Student: The target is aspartate 1-decarboxylase: MLIQLLRTKIQQLVVSESSISYPGSIALPDELIEAAGLRLFELVHVNNATNGNRIITYVVRSKNEGLVTVNGAASKLFNKGDLIHVLAFGYFTEEDAVGFEPRIIYADAENRLIEAKTYAF

The starting antibody Fv, numbered sequentially along each chain, is: VH: EVQLVQSGAEVKKPGSSVKVSCKASGGSFNKYGYSWVRQAPGQGLEWMGGIVPRFGITNYAQKFQGRVTITADESTSTAYMELSSLRSEDTAVYYCARARRYAMRSDFPSWGQGTLVTVSS VL: NFMLTQPHSVSESPGKTVTISCTRSSGSIDDSLIYWYQQRPGSAPTTVIYRDNKRPSGVPDRFSGSIDSSSNSASLTISGLKTEDEADYYCQSKDFDVSSGVFGGGTKLTVL

Structure prediction before any mutation:
């Protein structure tokens, strides 16, 4: 049996811009993608802590340091300066889930890595 | 100006392990990611894995997963790479590289001098 | 997964211009950031271009990088060739599979 668990989370990102004219995605700084262990095109949930909206989209690489962009039609749910969290989930066998510790990555106001920890229950 | 000084050349038998060190001088060891890249004789460069010492984050190339262990000691400003179950095709020069920021897979402005590891019977 | 293909060797005379290509086999090069490294014989690599077209401090402006979306390739251009430019040159892109970084196979530049 597979259960779905949080695999990694990036907290406290600040939306740099939103763009309807690009394909639906969220563009993240490479530093944060690497630290979180995300893959390009990986499905993620994006929680908008500023307005309560949530979307499901996929990850692409931002060409610029600190630049976080919400692309596509979903960009209408996000404004520049909004505080967001990005969550990725995985499917685990019950055996693989034992002792698993998701990575929790924190960013500063310039979307730079400032803290990483695991949450142990 | 940072300098990365690696441990000396080693000759190893198949099936054994090697641990290569990379000492960073010039301060600020914990502000950067460190990676290991190898080069077999007459061949190109191959990324093996990396670490962000401040956060304890490691990433490994899939080819080396299970055989490579990358660690760091902040008190000595030293990164380590250990490769186990050595084979003749592991004969290469092993470089450490410092990323510009917390990256691990690319953007290496600084490189160590290289460590030749020869695997022979 | 993708590969970065470079010519095995190129040669040119001092004072001339050479271009070294780096072609991505699958997926768009526009999804990559491209890095170029110079490696002289017996030495560790050094960075000559980062983030497609930027030069680190101390790298002469005769080194330039570019992207061509139509050919899915990056290029390193060296103008005013000098004998000290003789080296191996590697392009690098980050693999979108986070399990590895991808280097090109390398190009040996000979300055005759």
């Amino acid at each position: 049996m597979l259960i779905q668990l949080l695999r990694t989370k990036i907290q406290q990102l600040v939306v740099s811009e939103s763009s309807i004219s690009y394909p639906g995605s969220i563009a993240l700084p490479d530093e944060l993608i690497e630290a979180a262990g995300l893959r390009l095109f990986e499905l993620v949930h994006v929680n908008n802590a500023t307005n309560g909206n949530r979307i499901i989209t996929y990850v692409v690489r931002s060409k610029n340091e600190g630049l976080v962009t919400v692309n596509g039609a979903a960009s209408k749910l996000f404004n520049k300066g909004d505080l967001i969290h990005v969550l990725a989930f995985g499917y685990f066998t019950e055996e693989d889930a034992v002792g698993f510790e998701p990575r929790i990555i924190y960013a500063d106001a310039e979307n730079r890595l400032i803290e990483a920890k695991t949450y142990a229950f | 100006e940072v300098q990365l000084v690696q441990s000396g050349a080693e000759v190893k038998k198949p099936g054994s392990s090697v641990k290569v060190s990379c000492k960073a001088s010039g301060g600020s060891f914990n502000k950067y990611g460190y990676s290991w890249v190898r080069q077999a004789p007459g061949q190109g460069l191959e990324w093996m894995g990396g670490i962000v010492p401040r956060f304890g984050i490691t990433n490994y190339a899939q080819k080396f997963q299970g055989r490579v262990t990358i660690t760091a000691d902040e008190s000595t400003s030293t990164a380590y790479m250990e490769l186990s179950s050595l084979r003749s095709e592991d004969t290469a020069v092993y470089y450490c590289a410092r990323a510009r920021r917390y990256a691990m897979r690319s953007d290496f402005p600084s490189w160590g001098q290289g460590t030749l590891v020869t695997v022979s019977s | 997964n993708f590969m970065l293909t470079q010519p095995h060797s190129v040669s040119e005379s001092p004072g001339k211009t050479v271009t070294i290509s780096c072609t991505r086999s699958s997926g768009s090069i526009d999804d990559s950031l491209i890095y170029w490294y110079q490696q002289r014989p017996g030495s560790a690599p050094t960075t000559v271009i980062y983030r497609d077209n930027k030069r680190p401090s101390g790298v002469p402006d005769r080194f330039s990088g570019s992207i061509d979306s139509s050919s899915n390739s990056a290029s390193l251009t060296i103008s005013g060739l000098k004998t000290e430019d003789e080296a191996d040159y590697y392009c690098q892109s980050k693999d979108f599979d986070v399990s590895s970084g991808v280097f090109g196979g390398g190009t040996k530049l000979t300055v005759l």

Tutor: All structures and binding changes here come from a computational model assessing predicted interfaces, not from measurements.

Student: Is a design with VH asparagine 59 to arginine and VL aspartate 97 to serine going to bind worse?

Tutor: Yes, it is predicted to bind worse, so the start remains the incumbent. Neither design docks reliably in the model, so contacts cannot explain why.

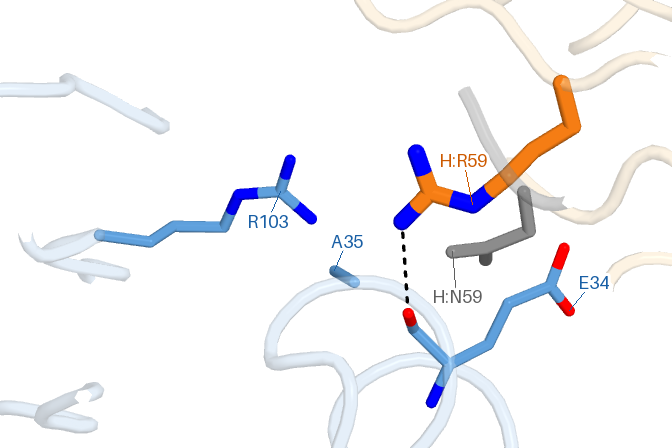
VH asparagine 59 to arginine, with the old side chain gray, the new one orange, and target Glu34, Ala35 and Arg103 blue. Here and below, any dashes link polar atoms that lie close in one sampled model; only those that persist from model to model count as bonds in the text.

Student: Judge VH isoleucine 57 to tryptophan with VL phenylalanine 96 to tyrosine. Does binding drop?

Tutor: No, predicted binding climbs sharply, and this becomes the incumbent. The antibody now has a defined placement. VH Trp57 lies against target Ala35, Arg103, Ile105, Leu113 and Ala116, while VL Tyr96 touches target Ile33 and Leu40 and hydrogen-bonds to target Asp30. The broad indole plausibly covers a largely nonpolar patch and the hydroxyl adds a polar anchor, but their contributions cannot be separated.

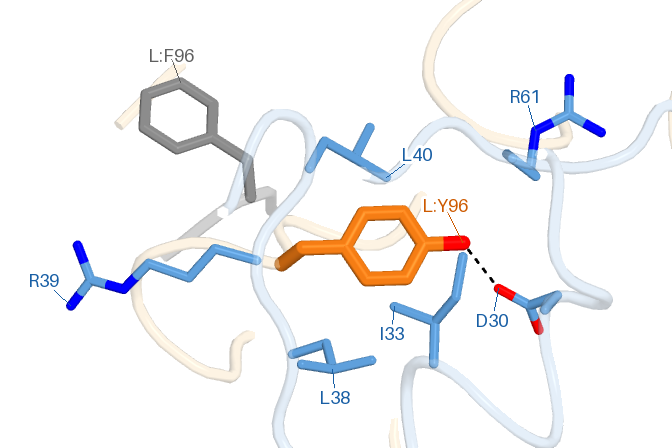
VL phenylalanine 96 to tyrosine near target Asp30, Ile33 and Leu40, with the old binder overlaid on the new pose.

Student: Take VH tryptophan 57 to tyrosine, on that patch, with VL leucine 33 to isoleucine, which touches target Arg61. Is my colleague right to expect poorer binding?

Tutor: Yes, far poorer in the prediction, with no dependable docking. A hydroxyl may suit the patch badly, or isoleucine's branching near the backbone may disturb its loop.

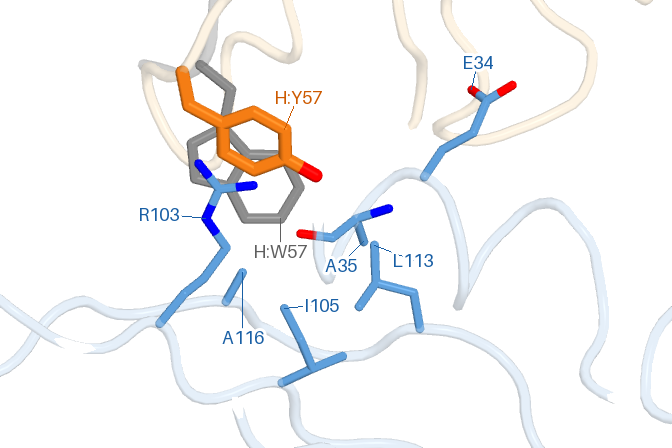
VH tryptophan 57 to tyrosine, with target Ala35, Ile105 and Leu113.

Student: VH Arg54 forms a salt bridge with target Glu115 and hydrogen-bonds to the backbone of target Ile114. VL Ser32 grazes target Arg61. Should I expect a boost from VH arginine 54 to tryptophan with VL serine 32 to glutamine?

Tutor: No, expect a steep decline. The model cannot settle on a placement. Losing arginine's charge is a plausible cause, though the longer glutamine could also interfere.

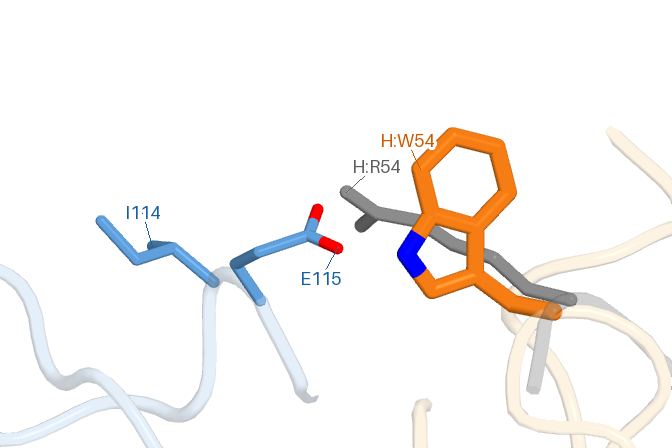
VH arginine 54 to tryptophan, overlaid on the earlier pose beside target Ile114 and Glu115.

Student: VL Asp31 touches target Leu40, and its backbone bonds to target Arg61. The backbone of VL Asp97 bonds to target Arg39. Will VL aspartate 31 to isoleucine with VL aspartate 97 to isoleucine bind worse?

Tutor: No, about equally by prediction, so the incumbent stays. Both hydrogen bonds survive, probably because they use the main chain. VL Ile31 also reaches target Phe41, without evident benefit.

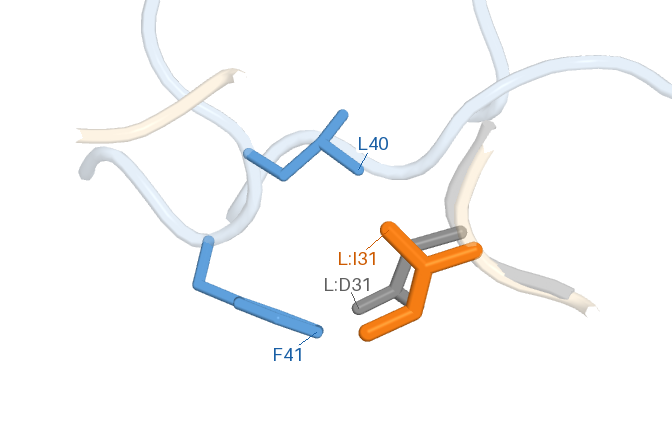
VL aspartate 31 to isoleucine, with target Leu40 and Phe41.

Student: VH Arg105 rests against target Glu34 and pairs with its charge. Judge VH arginine 105 to serine plus, on the nonpolar patch, VH tryptophan 57 to leucine. Does binding drop?

Tutor: No, computed binding holds steady, and neither mutation is kept. VH Leu57 retains target Ala35, Arg103 and Ala116, and VH Ser105 hydrogen-bonds to target Glu34. VH Arg54 loses both polar links, but new packing by VH Phe55, Tyr102 and Met104 may compensate. Tryptophan is evidently replaceable in this setting.

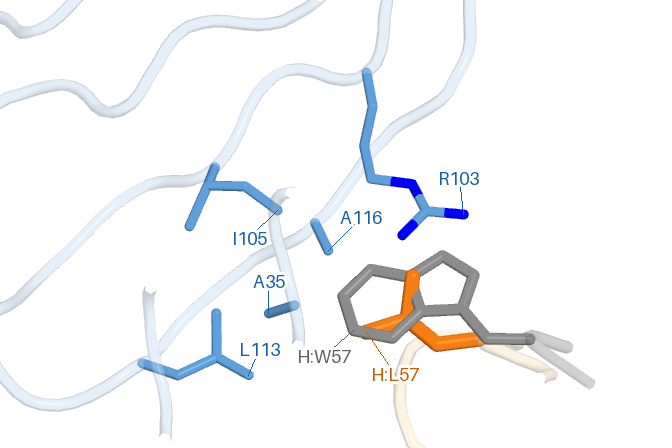
VH tryptophan 57 to leucine, with target Ala35, Arg103 and Ala116.

Student: VH arginine 54 to valine and VL arginine 51 to tyrosine replace the salt-bridge partners of target Glu115 and Glu65, respectively. My colleague expects weaker binding. Do you agree?

Tutor: Yes, it is predicted to be much weaker, and the docking becomes uncertain. Removing two positive charges that face glutamates may cost too much at once.

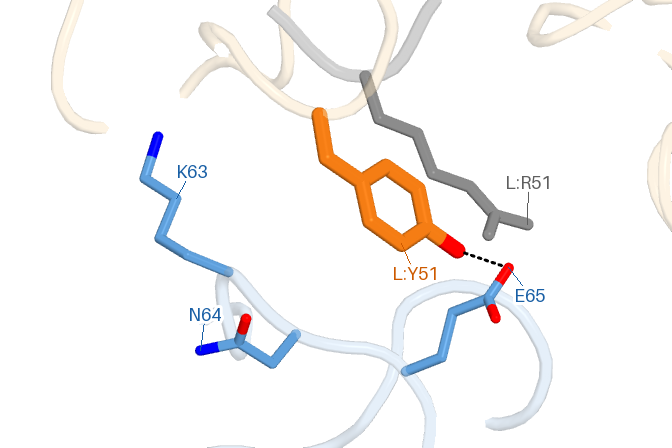
VL arginine 51 to tyrosine, with target Lys63, Asn64 and Glu65.

Student: VH Tyr102 leans on target Leu113, and VL Asp31 still meets target Leu40 and Arg61. Should VH tyrosine 102 to histidine with VL aspartate 31 to threonine boost binding?

Tutor: No, expect a large decline, with no trustworthy complex. Since VL position 31 tolerates isoleucine, I suspect the smaller, more polar histidine beside the target's leucine, although threonine is not cleared.

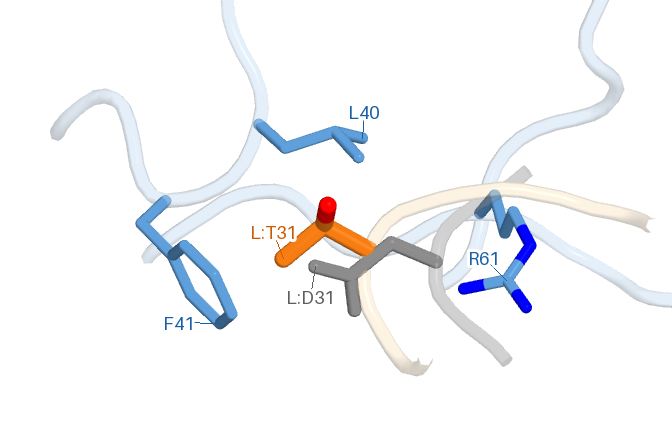
VL aspartate 31 to threonine, with target Leu40, Phe41 and Arg61.

Student: Will VH arginine 105 to serine alone, replacing the charge partner of target Glu34, bind worse?

Tutor: No, about equally in the model, and the incumbent stands. Serine only brushes that glutamate, which suggests the salt bridge brings little net benefit.

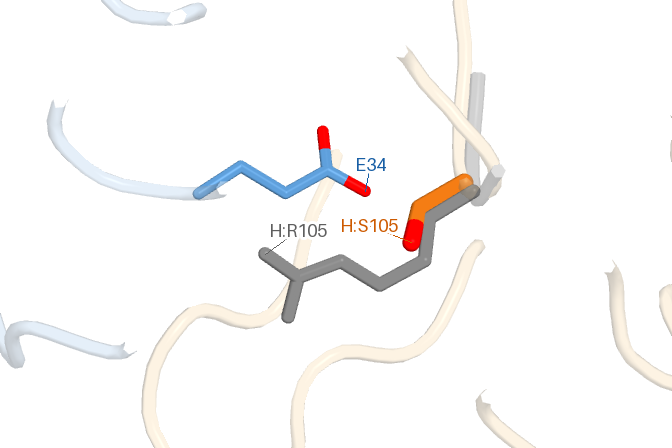
VH arginine 105 to serine, with target Glu34.

Student: VL Ser99 has no consistent contact with the target. Judge VL serine 99 to histidine. Does binding drop?

Tutor: No, predicted binding climbs, and the mutation joins the incumbent. VL His99 reaches target Gly37, and VL Leu33 gains contact with target Asp30. Glycine has no side chain, so the ring probably fills space that serine leaves empty.

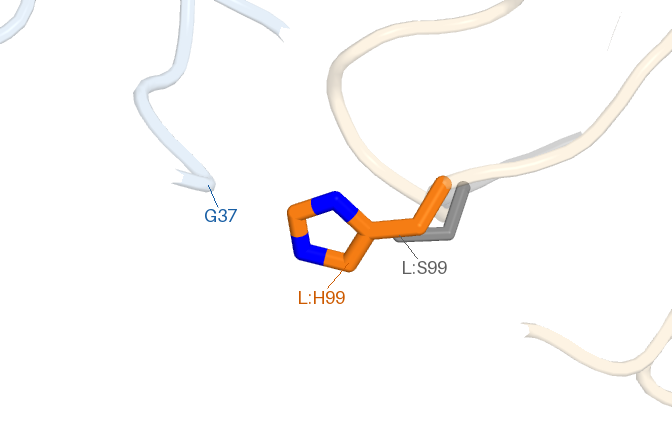
VL serine 99 to histidine, with target Gly37.

Student: VH Ala103 just skims target Glu34. Is my colleague right that VH alanine 103 to leucine weakens binding?

Tutor: No, modelled binding is comparable, so it is not adopted. Leucine spreads over target Asp30, Glu31 and Glu34 on a helix, and VH Tyr102 gains packing and a backbone hydrogen bond with target Glu31. However, VL Leu33 and Lys94 lose their packing against target Asp30, perhaps cancelling the gain.

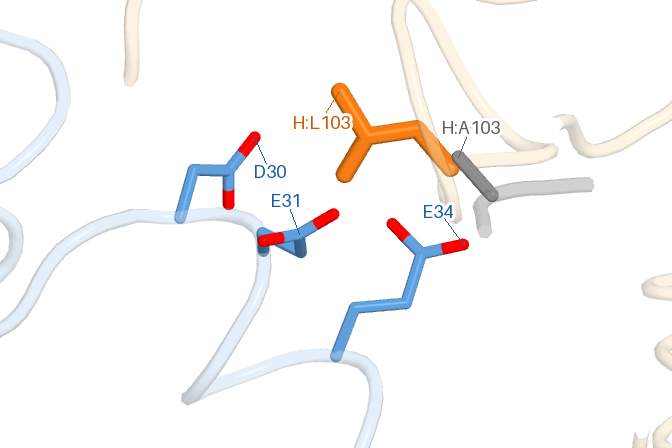
VH alanine 103 to leucine, with target Asp30, Glu31 and Glu34.

Student: Consider VL aspartate 31 to methionine, beside target Leu40 and Arg61, with VL arginine 51 to tyrosine, at the salt bridge to target Glu65. Should I expect a boost?

Tutor: No, expect no change, and the incumbent remains. VL Met31 trades target Leu40 for Phe41 and keeps its backbone bond. VL Tyr51 lies along target Lys63, Asn64 and Glu65, and VL Asp30 and Ser32 gain backbone bonds to target Lys63. These may offset the lost bridge and possible repulsion between VH Asp107 and target Glu65. With tyrosine tolerated here, VH Val54 looks the likelier culprit in their earlier pairing.

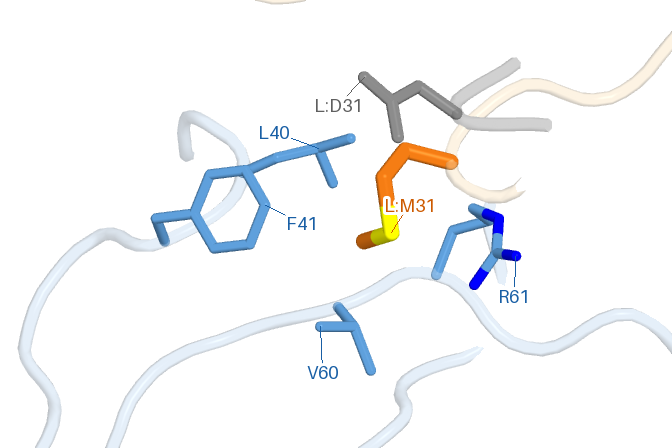
VL aspartate 31 to methionine, with target Leu40, Phe41 and Arg61.

Student: VH Tyr102 contacts target Leu113, and VL Leu33 contacts target Asp30 and Arg61. Is VH tyrosine 102 to isoleucine with VL leucine 33 to histidine going to bind worse?

Tutor: Yes, far worse by prediction, with no clear binding arrangement. Every design altering either position falls sharply, hinting that both side chains fit closely, but neither is ever changed alone.

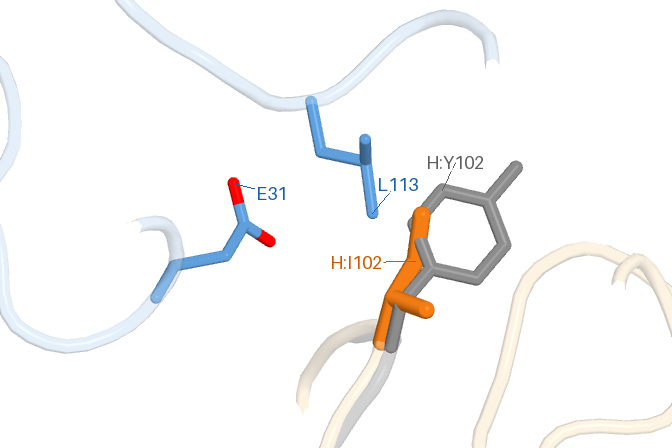
VH tyrosine 102 to isoleucine, overlaid on the earlier pose beside target Glu31 and Leu113.

Student: Judge VH alanine 103 to leucine together with VH arginine 105 to serine, where alanine grazes target Glu34 and arginine pairs with it. Does binding drop?

Tutor: No, computed binding climbs, and both are kept. VH Leu103 sits against target Glu31 and Glu34, and VH Ser105 hydrogen-bonds to the latter. Backbone bonds also appear from VH Tyr102 to target Glu31 and from VL Ser32 to target Arg61, while VH Arg101 loses its bond to the backbone of target Leu113. Each mutation alone is about neutral, though serine's solo design lacks VL His99. Perhaps the small serine lets the loop settle around the bulkier leucine.

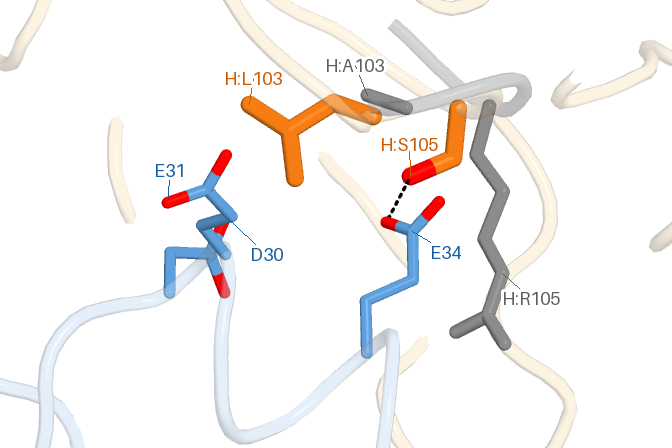
VH alanine 103 to leucine and arginine 105 to serine, with target Asp30, Glu31 and Glu34.

Student: Which design is best overall?

Tutor: This one, carrying VH Trp57, Leu103 and Ser105 with VL Tyr96 and His99. Its interface is confidently modelled, and it is predicted to bind far better than the start: VH: EVQLVQSGAEVKKPGSSVKVSCKASGGSFNKYGYSWVRQAPGQGLEWMGGIVPRFGWTNYAQKFQGRVTITADESTSTAYMELSSLRSEDTAVYYCARARRYLMSSDFPSWGQGTLVTVSS VL: NFMLTQPHSVSESPGKTVTISCTRSSGSIDDSLIYWYQQRPGSAPTTVIYRDNKRPSGVPDRFSGSIDSSSNSASLTISGLKTEDEADYYCQSKDYDVHSGVFGGGTKLTVL

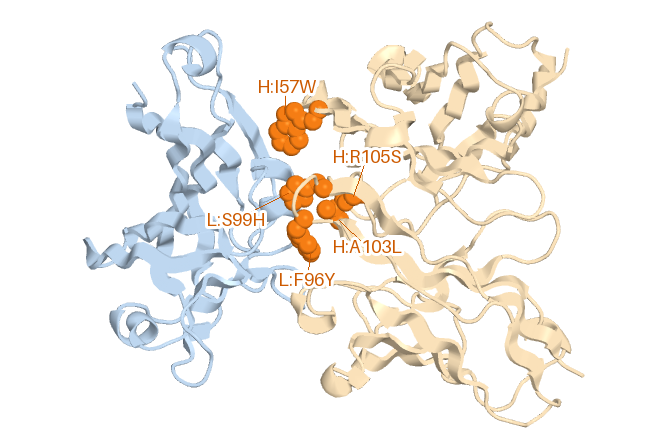
The final complex, with the target pale blue, the binder pale orange, and side chains that differ from the start as orange spheres.

Student: What does this target want from a binder?

Tutor: The predictions favor a nonpolar side chain at VH 57 over target Ala35 and Ala116, together with tyrosine at VL 96, which both packs and bonds to target Asp30. Along the target's acidic helix, they favor leucine at VH 103 paired with a small hydrogen-bonding residue at VH 105. Histidine suits VL 99, where it ends up against target Ile33 and Glu34 and bonded to the backbone of target Leu38.

Complementary charges accompany these contacts: VH Arg54 meets target Glu115, VH Arg101 meets target Glu31 and Glu65, and VL Lys94 meets target Asp30 and Glu34. Nonpolar replacements at VL 31 and 97 bring no evident gain. The predictions argue against replacing VH Arg54, VH Tyr102 or VL Leu33, though that warning rests entirely on paired mutations.